# Tuning a minibinder against a Streptomyces ANTAR domain protein

The target is an ANTAR domain-containing protein from an unclassified Streptomyces, and the sequence used here may be just one domain of it.

Target sequence: MRDQENPRPSDEAGELEEKVAELRRAVVSHAVVDQAVGVVVAYCGLAPDAARDVLDDISRDSGTELRSVSERLVRWPHEGRLPDDLRRPLEAALDRRRGDTP

The site of interest is mostly helical. It includes a run of target residues from A31 to Y43, a loop carrying G45 and L46, and further helical positions at P48, D49, P77 and H78.

The binder is a helical miniprotein of 88 residues, which begins without a reliably predicted position on the target.

Starting sequence: SNREMRKLLDEILETLIEVAIEELSPRLANYLIGALEALAASIPLPSKEEVIAILDKMLEAVDLVAEGEPRKKIKEAIRKHKSEVENL

Structure prediction before any mutation:
């Protein structure tokens, strides 16, 4: 349902969200990978380089392209759960890094 | 109180993303964008303590990847929102 006649009450907030979306599209596959790094940093407590290693491990272990893994992780909070085909490799990668952290 | 946390997370998302885009390289801005969108969209809604922990992680990450005036501006924005969460 589109309602084109009543713009949102907070035009600045809507404009910011659209600008963010445009910047993501302009920075192709690297943007979504970088966003997934941010998710892992924030939720798993890793430095960015270690978080990137986690993404690489998930891609390798699941046989899924890095971009696709990244898109699923960025969408994870909206879906409410992470599918087992990504969750298991994520847990394994975190366990590997947890042993390296201390 | 869930309603207040939801509104605050939406505000955090919008304001911190704007600062990140203005002050940081696209790569670094995207790190923060990913973390902020995940935080704001979390189901179930994160606890006050979980939000604070993630904001502290972002402060640490900013120190590793940014410097100078951009670092100061981003950290000030994160600290302001952290204080708002602490006061819920």
């Amino acid at each position: 349902m589109r309602d084109q006649e009543n713009p949102r009450p907070s035009d600045e907030a809507g404009e910011l969200e659209e600008k963010v979306a445009e910047l993501r599209r302009a920075v192709v596959s690297h943007a979504v990978v970088d966003q997934a790094v941010g998710v892992v940093v924030a939720y798993c407590g890793l430095a960015p380089d270690a978080a990137r290693d986690v993404l690489d491990d998930i891609s390798r272990d699941s046989g899924t392209e890095l971009r696709s893994v990244s898109e699923r992780l960025v969408r994870w909070p909206h879906e409410g759960r992470l599918p087992d085909d990504l969750r298991r490799p994520l847990e394994a990668a975190l366990d590997r890094r947890r042993g390296d952290t201390p | 109180s869930n309603r207040e946390m939801r509104k605050l997370l939406d505000e955090i998302l919008e304001t911190l993303i704007e600062v990140a885009i203005e002050e940081l390289s696209p790569r670094l801005a995207n790190y923060l964008i990913g973390a902020l969108e995940a935080l704001a969209a979390s189901i179930p809604l994160p606890s006050k303590e979980e939000v604070i922990a993630i904001l502290d992680k972002m402060l640490e990450a900013v120190d590793l990847v940014a410097e100078g005036e951009p670092r100061k501006k981003i950290k000030e924005a994160i600290r302001k929102h952290k204080s708002e969460v602490e006061n819920l």

All structures and outcomes here come from model predictions rather than experiments. Each variant is compared with the parent sequence, meaning the best design up to that point.

## I21K/Y31A

Binder I21 in helix 1 becomes lysine, and Y31 in helix 2 becomes alanine. With the parent unplaced, neither has known contacts. The variant ranks worse and is also unplaced, so there is no interface to explain why.

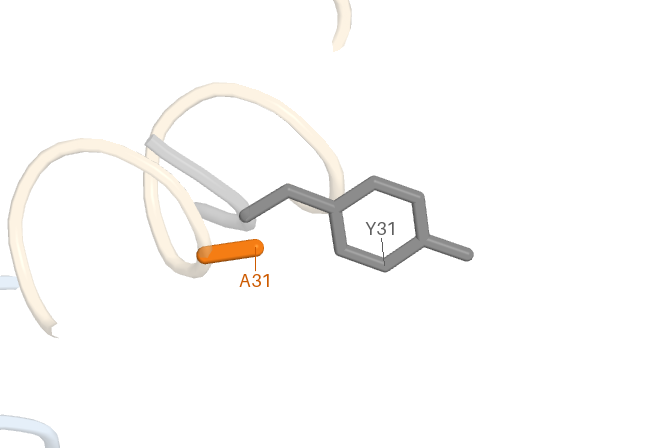
Y31A with the old binder overlaid on the new pose; close-ups show old side chains in gray, new ones in orange and target residues in blue, though none is near enough here. The close-ups each come from a single predicted structure, whose polar contacts are dashed; only those that persist from model to model count as bonds in the text.

## Y31G/K57Q

This time binder Y31 loses its side chain entirely, while K57 in helix 3 becomes glutamine. The pair is computed to be unfavorable, and docking remains uncertain. Glycine may cost helix 2 some stability.

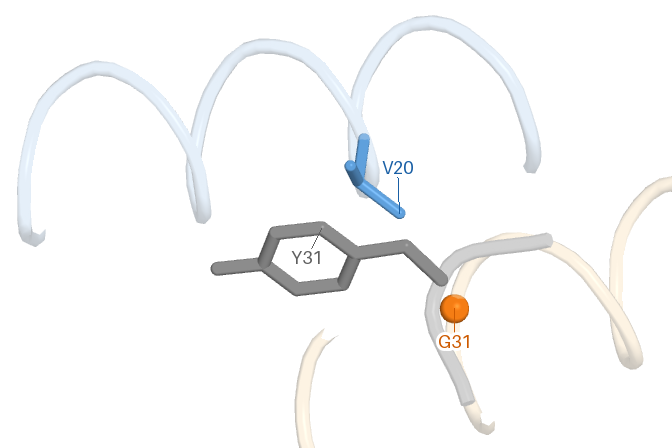
Y31G near target V20, with the old binder overlaid on the new pose.

## R27A/N30M

Two polar residues in binder helix 2, R27 and N30, turn nonpolar. The result ranks worse, with no dependable contacts to interpret.

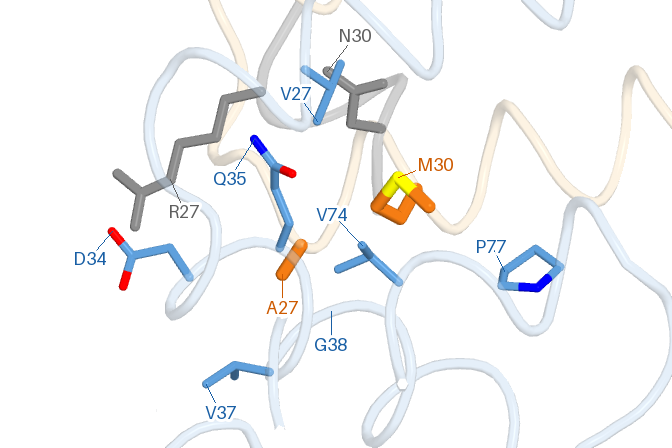
R27A and N30M with target residues including D34, Q35 and V37.

## G34R/A41S

Binder G34 gains a long, charged side chain, and A41, further along helix 2, gains a hydroxyl. These substitutions are computed to be unfavorable, and the binder still finds no clear position.

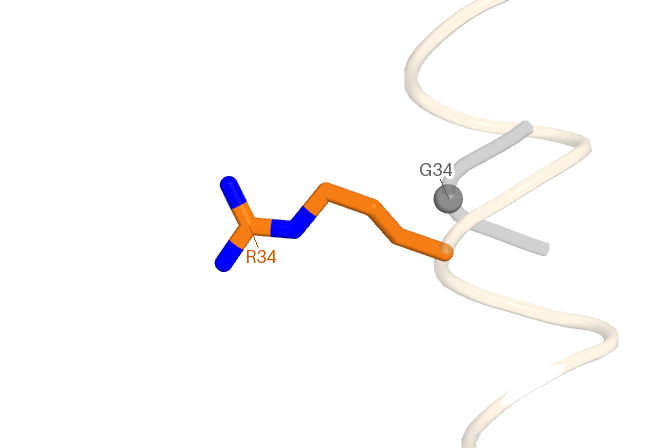
G34R with the old binder overlaid on the new pose and no target residue in range.

## E14N/N30S

Asparagine removes the charge at binder E14 in helix 1, and serine shortens N30. This variant ranks worse, for reasons its uncertain placement cannot reveal.

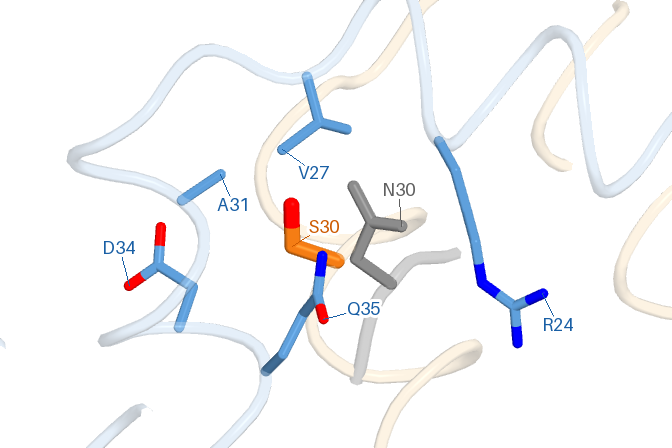
N30S with target residues including A31, D34 and Q35.

## E18F/A38R

Phenylalanine replaces binder E18 in helix 1, and arginine replaces A38 in helix 2. The bulkier pair is computed to be unfavorable and yields no trustworthy complex.

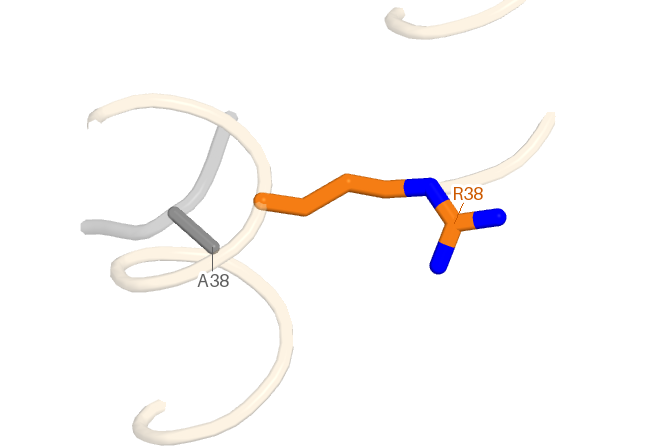
A38R with the old binder overlaid on the new pose and no target residue close enough to draw.

## A38M/A41Y

Two alanines in binder helix 2 grow into methionine and tyrosine. The ranking is essentially unchanged. The added hydrophobic surface does not settle the docking, and the parent is kept.

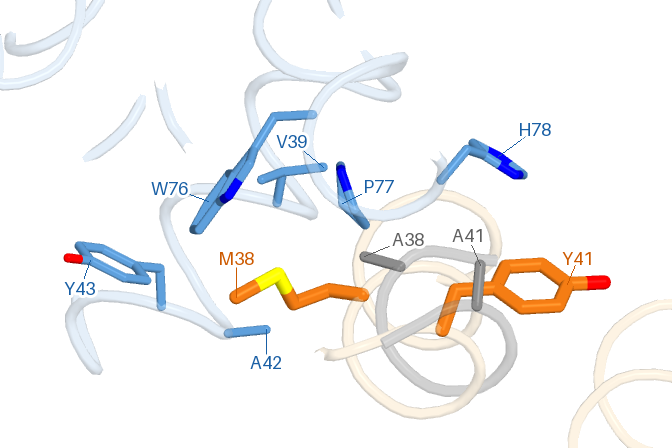
A38M and A41Y with target residues including V39, Y43, P77 and H78.

## G34N/A35T

Binder G34 and A35, small neighbors in helix 2, become larger and more polar. The variant ranks worse and stays unplaced. Both new residues are mediocre helix formers, but the cause is unclear.

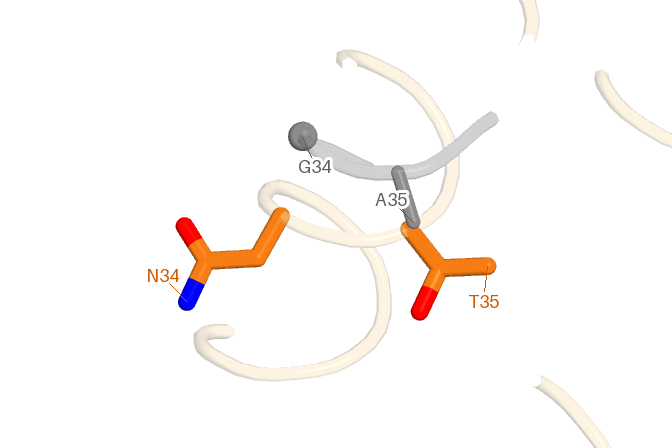
G34N and A35T with the old binder overlaid on the new pose and no target residue nearby.

## N30D/A41N

Binder N30 takes on a negative charge, and A41 becomes asparagine. The combination is computed to be unfavorable, again without a reliable interface. The starting sequence remains the parent.

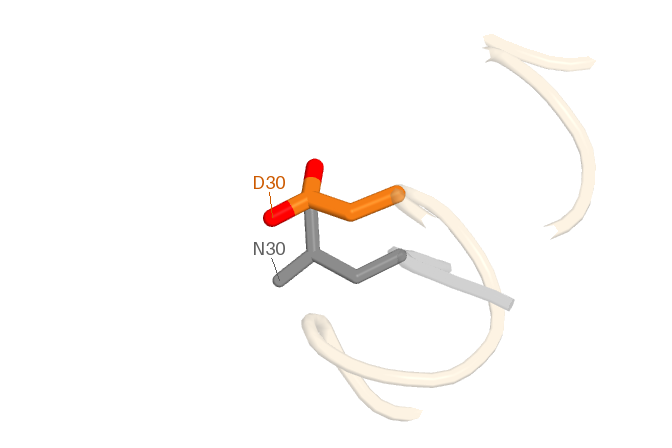
N30D with the old binder overlaid on the new pose and no target residue within reach.

## A41G/S83E

Binder A41 loses its methyl group, and S83 in helix 4 becomes glutamate. Neither has an established target partner. The variant ranks far better, and both substitutions enter the parent sequence.

The binder now has a defined pose, in which the backbone of G41 hydrogen bonds to target H78. Glycine may let helix 2 approach more closely or bend more freely here. Binder E83 makes no consistent contact, although the two effects cannot be separated.

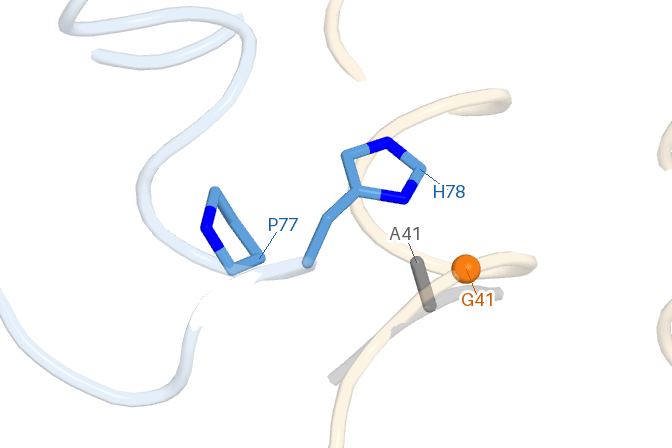
A41G with target P77 and H78.

## N30W/G41H

Tryptophan replaces binder N30, which lies against target A31, D34 and Q35 and hydrogen bonds to Q35. Histidine replaces binder G41, the partner of target H78. This variant ranks far worse, and the defined pose disappears. Either ring could crowd the interface, and tryptophan also removes the amide suited to pairing with target Q35.

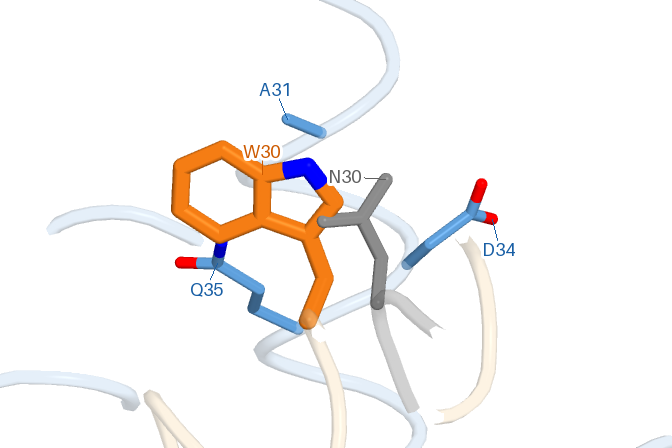
N30W overlaid on the parent's pose, with target A31, D34 and Q35.

## A20V/L64K

Binder A20 in helix 1, which has no lasting target contact, becomes valine. Binder L64 in helix 3, which rests against target A47, becomes lysine. The pair is computed to be favorable and is carried forward.

Binder K64 lies against target V41 and G45 and hydrogen bonds to the G45 backbone. Lysine plausibly suits this spot because it combines a nonpolar stem with a tip that can bond to a loop carbonyl.

The pose also shifts. Binder A38 gains contact with target V39 and loses P77, while binder L39 meets target A42. Binder I33 eases away from target Q35, and binder G41 loses its bond to target H78, so that bond appears dispensable. Either substitution could contribute to the gain.

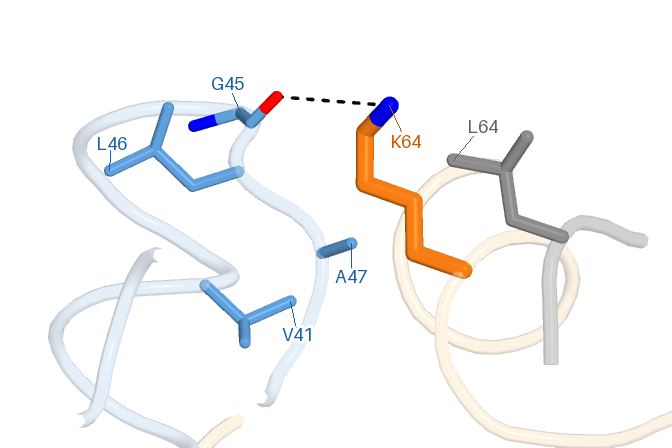
L64K with target V41, G45, L46 and A47, the old binder overlaid on the new pose.

## Y31P/L39T

Proline replaces binder Y31, which contacts target D34, V37 and P48, and threonine replaces binder L39, which covers target A42. The result ranks far worse.

Binder P31 no longer reaches target P48, binder T39 only grazes target A42, and binder N30 loses its hold on target Q35. Binder A38 regains target P77, evidently too little to compensate. Proline probably disturbs helix 2, while threonine offers less hydrophobic surface than leucine.

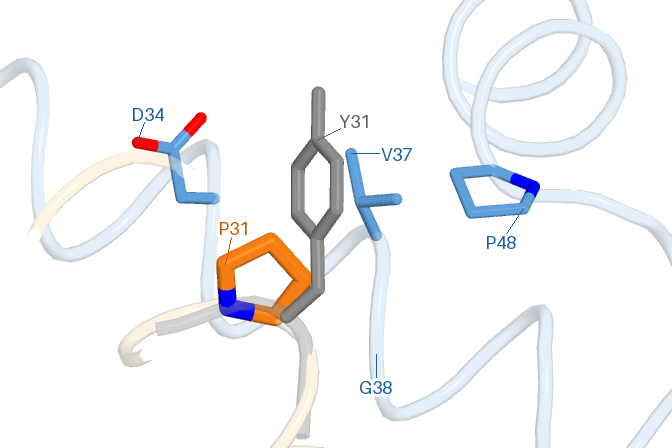
Y31P with target D34, V37, G38 and P48.

## G34K/A38L

Binder G34, which skims target Q35, G38 and V39, becomes lysine. Binder A38, which sits against target V39 and Y43 and bonds to Y43 through its backbone, becomes leucine. The variant is computed to be strongly unfavorable and can no longer be placed reliably. The helices likely run too close in this pose to admit both larger side chains.

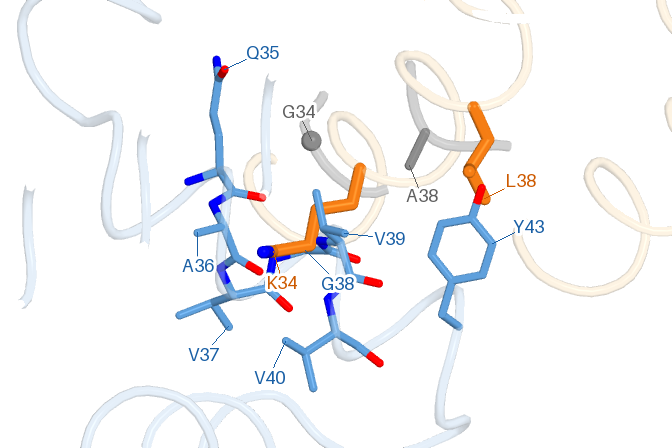
G34K and A38L overlaid on the parent's pose, with target residues including Q35, G38, V39 and Y43.

## L13T/Y31R

Threonine replaces binder L13, a helix 1 residue with no regular target partner. Arginine replaces binder Y31, whose side chain meets target D34, V37 and P48. This variant ranks better and becomes the parent sequence.

Binder R31 keeps contact with target D34 and V37 and adds a salt bridge to D34. Elsewhere, binder A38 picks up target P77, and binder K64 packs less closely against target G45 while keeping its hydrogen bond. The charge pair is the likeliest explanation, though a role for L13T cannot be excluded.

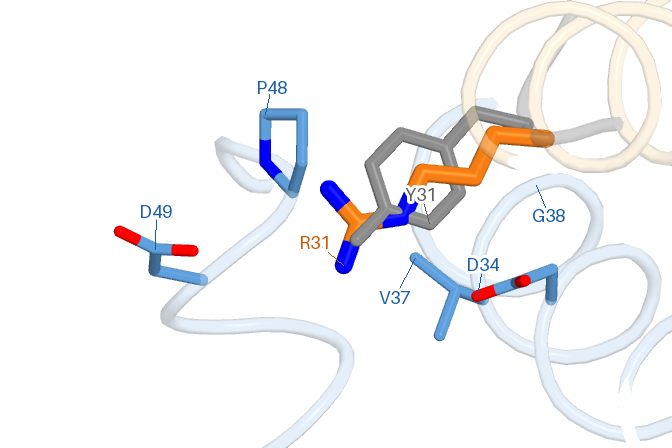
Y31R with target D34, V37, G38, P48 and D49.

## R27P/I33L

Binder R27 and I33, which only brush target D34 and Q35 respectively, become proline and leucine. The pair ranks far worse. The binder adopts a different pose, with P27 against target E12 and L33 against target K19. Such light original contacts hardly explain the move, though a lost positive charge or an altered helix 2 might.

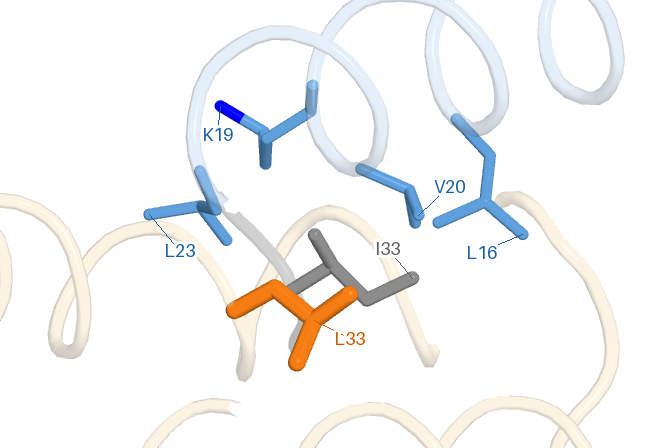
I33L with target L16, K19, V20 and L23, the old binder overlaid on the new pose.

## R27L/K64E

Leucine replaces binder R27, at the fringe of target D34. Glutamate replaces binder K64, which contacts target V41 and bonds to the G45 backbone. The change is computed to be highly unfavorable, and docking becomes uncertain. Glutamate cannot donate lysine's hydrogen bond, and losing two positive charges probably sits poorly with a site containing target D34 and D49.

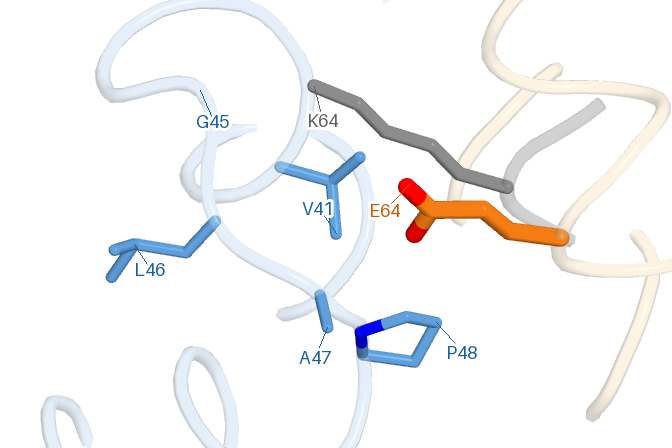
K64E overlaid on the parent's pose, with target residues including V41, G45 and L46.

## R31M/A35G

Binder R31, the salt bridge partner of target D34, becomes methionine. Binder A35, nestled against target G38, becomes glycine. The variant ranks far worse.

Binder M31 touches target V37 and P48 without the salt bridge, and binder G35 makes only glancing contacts. The pose shifts, adding hydrogen bonds from binder G41, S42 and I43 to target H78, Y43 and P77, respectively. Meanwhile binder N30, A38 and L39 lose their packing against target Q35, V39 and A42. New bonds at one end apparently cannot replace the charge pair and central packing.

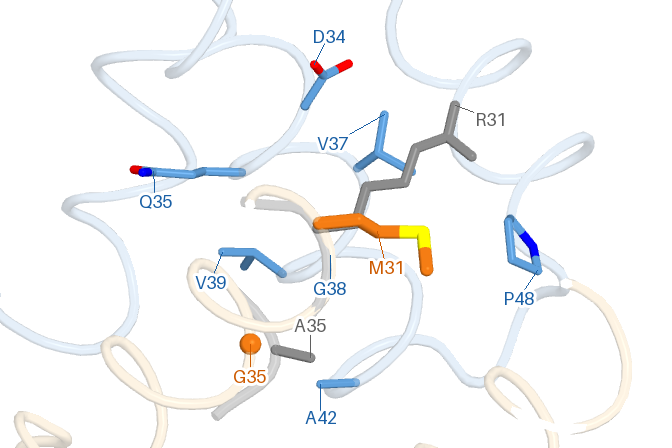
R31M and A35G with target residues including D34, V37, G38 and P48.

## A35Q/E37H

Glutamine replaces binder A35 opposite target G38, and histidine replaces binder E37, which lightly touches target P77 and H78. The pair is computed to be very unfavorable, leaving no dependable pose. Glutamine is probably too long for a space that fits a methyl group, although E37H may share the blame.

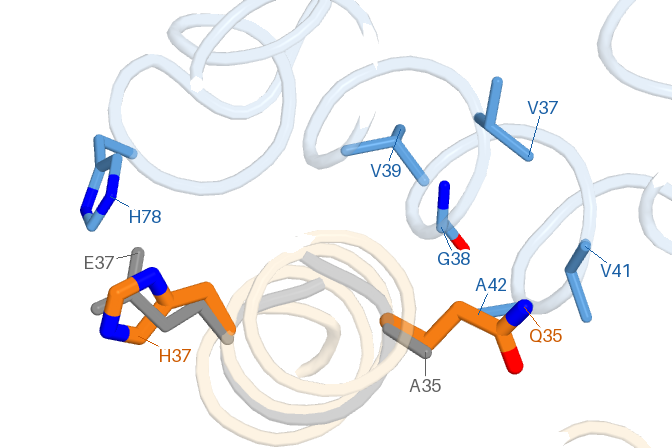
A35Q and E37H overlaid on the parent's pose, with target residues including G38, V39, A42 and H78.

## The final design and what the target wants

The best design is the L13T/Y31R variant, which carries L13T/A20V/Y31R/A41G/L64K/S83E in all. It ranks far better than the start and has a confidently predicted interface.

Final sequence: SNREMRKLLDEITETLIEVVIEELSPRLANRLIGALEALAGSIPLPSKEEVIAILDKMLEAVDKVAEGEPRKKIKEAIRKHKEEVENL

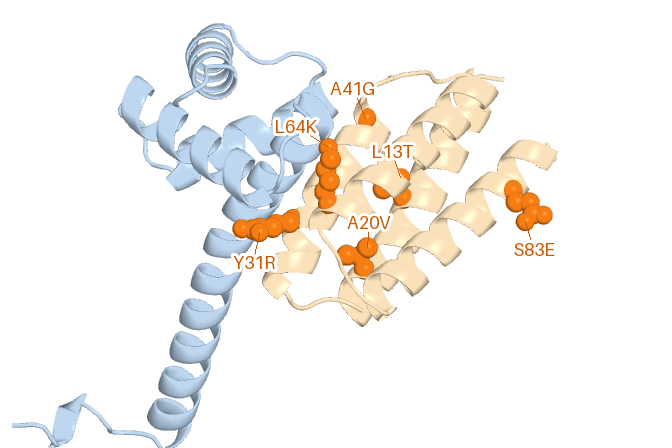
The final complex, with the target in pale blue, the binder in pale orange and side chains that differ from the start as orange spheres.

The predictions favor a binder that lays helix 2 closely along the target, with polar anchors beside a snug nonpolar center. Binder N30 offers an amide to target Q35, and binder R31 pairs with target D34 while covering V37. From helix 3, binder K64 lies across target V41 and donates a hydrogen bond to the G45 backbone.

In the center, the predictions favor small residues: glycine at binder position 34, alanine at 35 against target G38, and alanine at 38 against target V39, Y43 and P77. Binder L39 supplies hydrophobic cover for target A42, and the small binder S42 meets target Y43. Glycine is the favored residue at binder position 41, even without its bond to target H78.

Because substitutions came in pairs, these preferences are inferences. Within this pose, the predictions argue against bulk at binder positions 30, 34, 35, 38 and 41, proline in helix 2, trimming A35 or L39, and giving up the positive charges at 27, 31 and 64.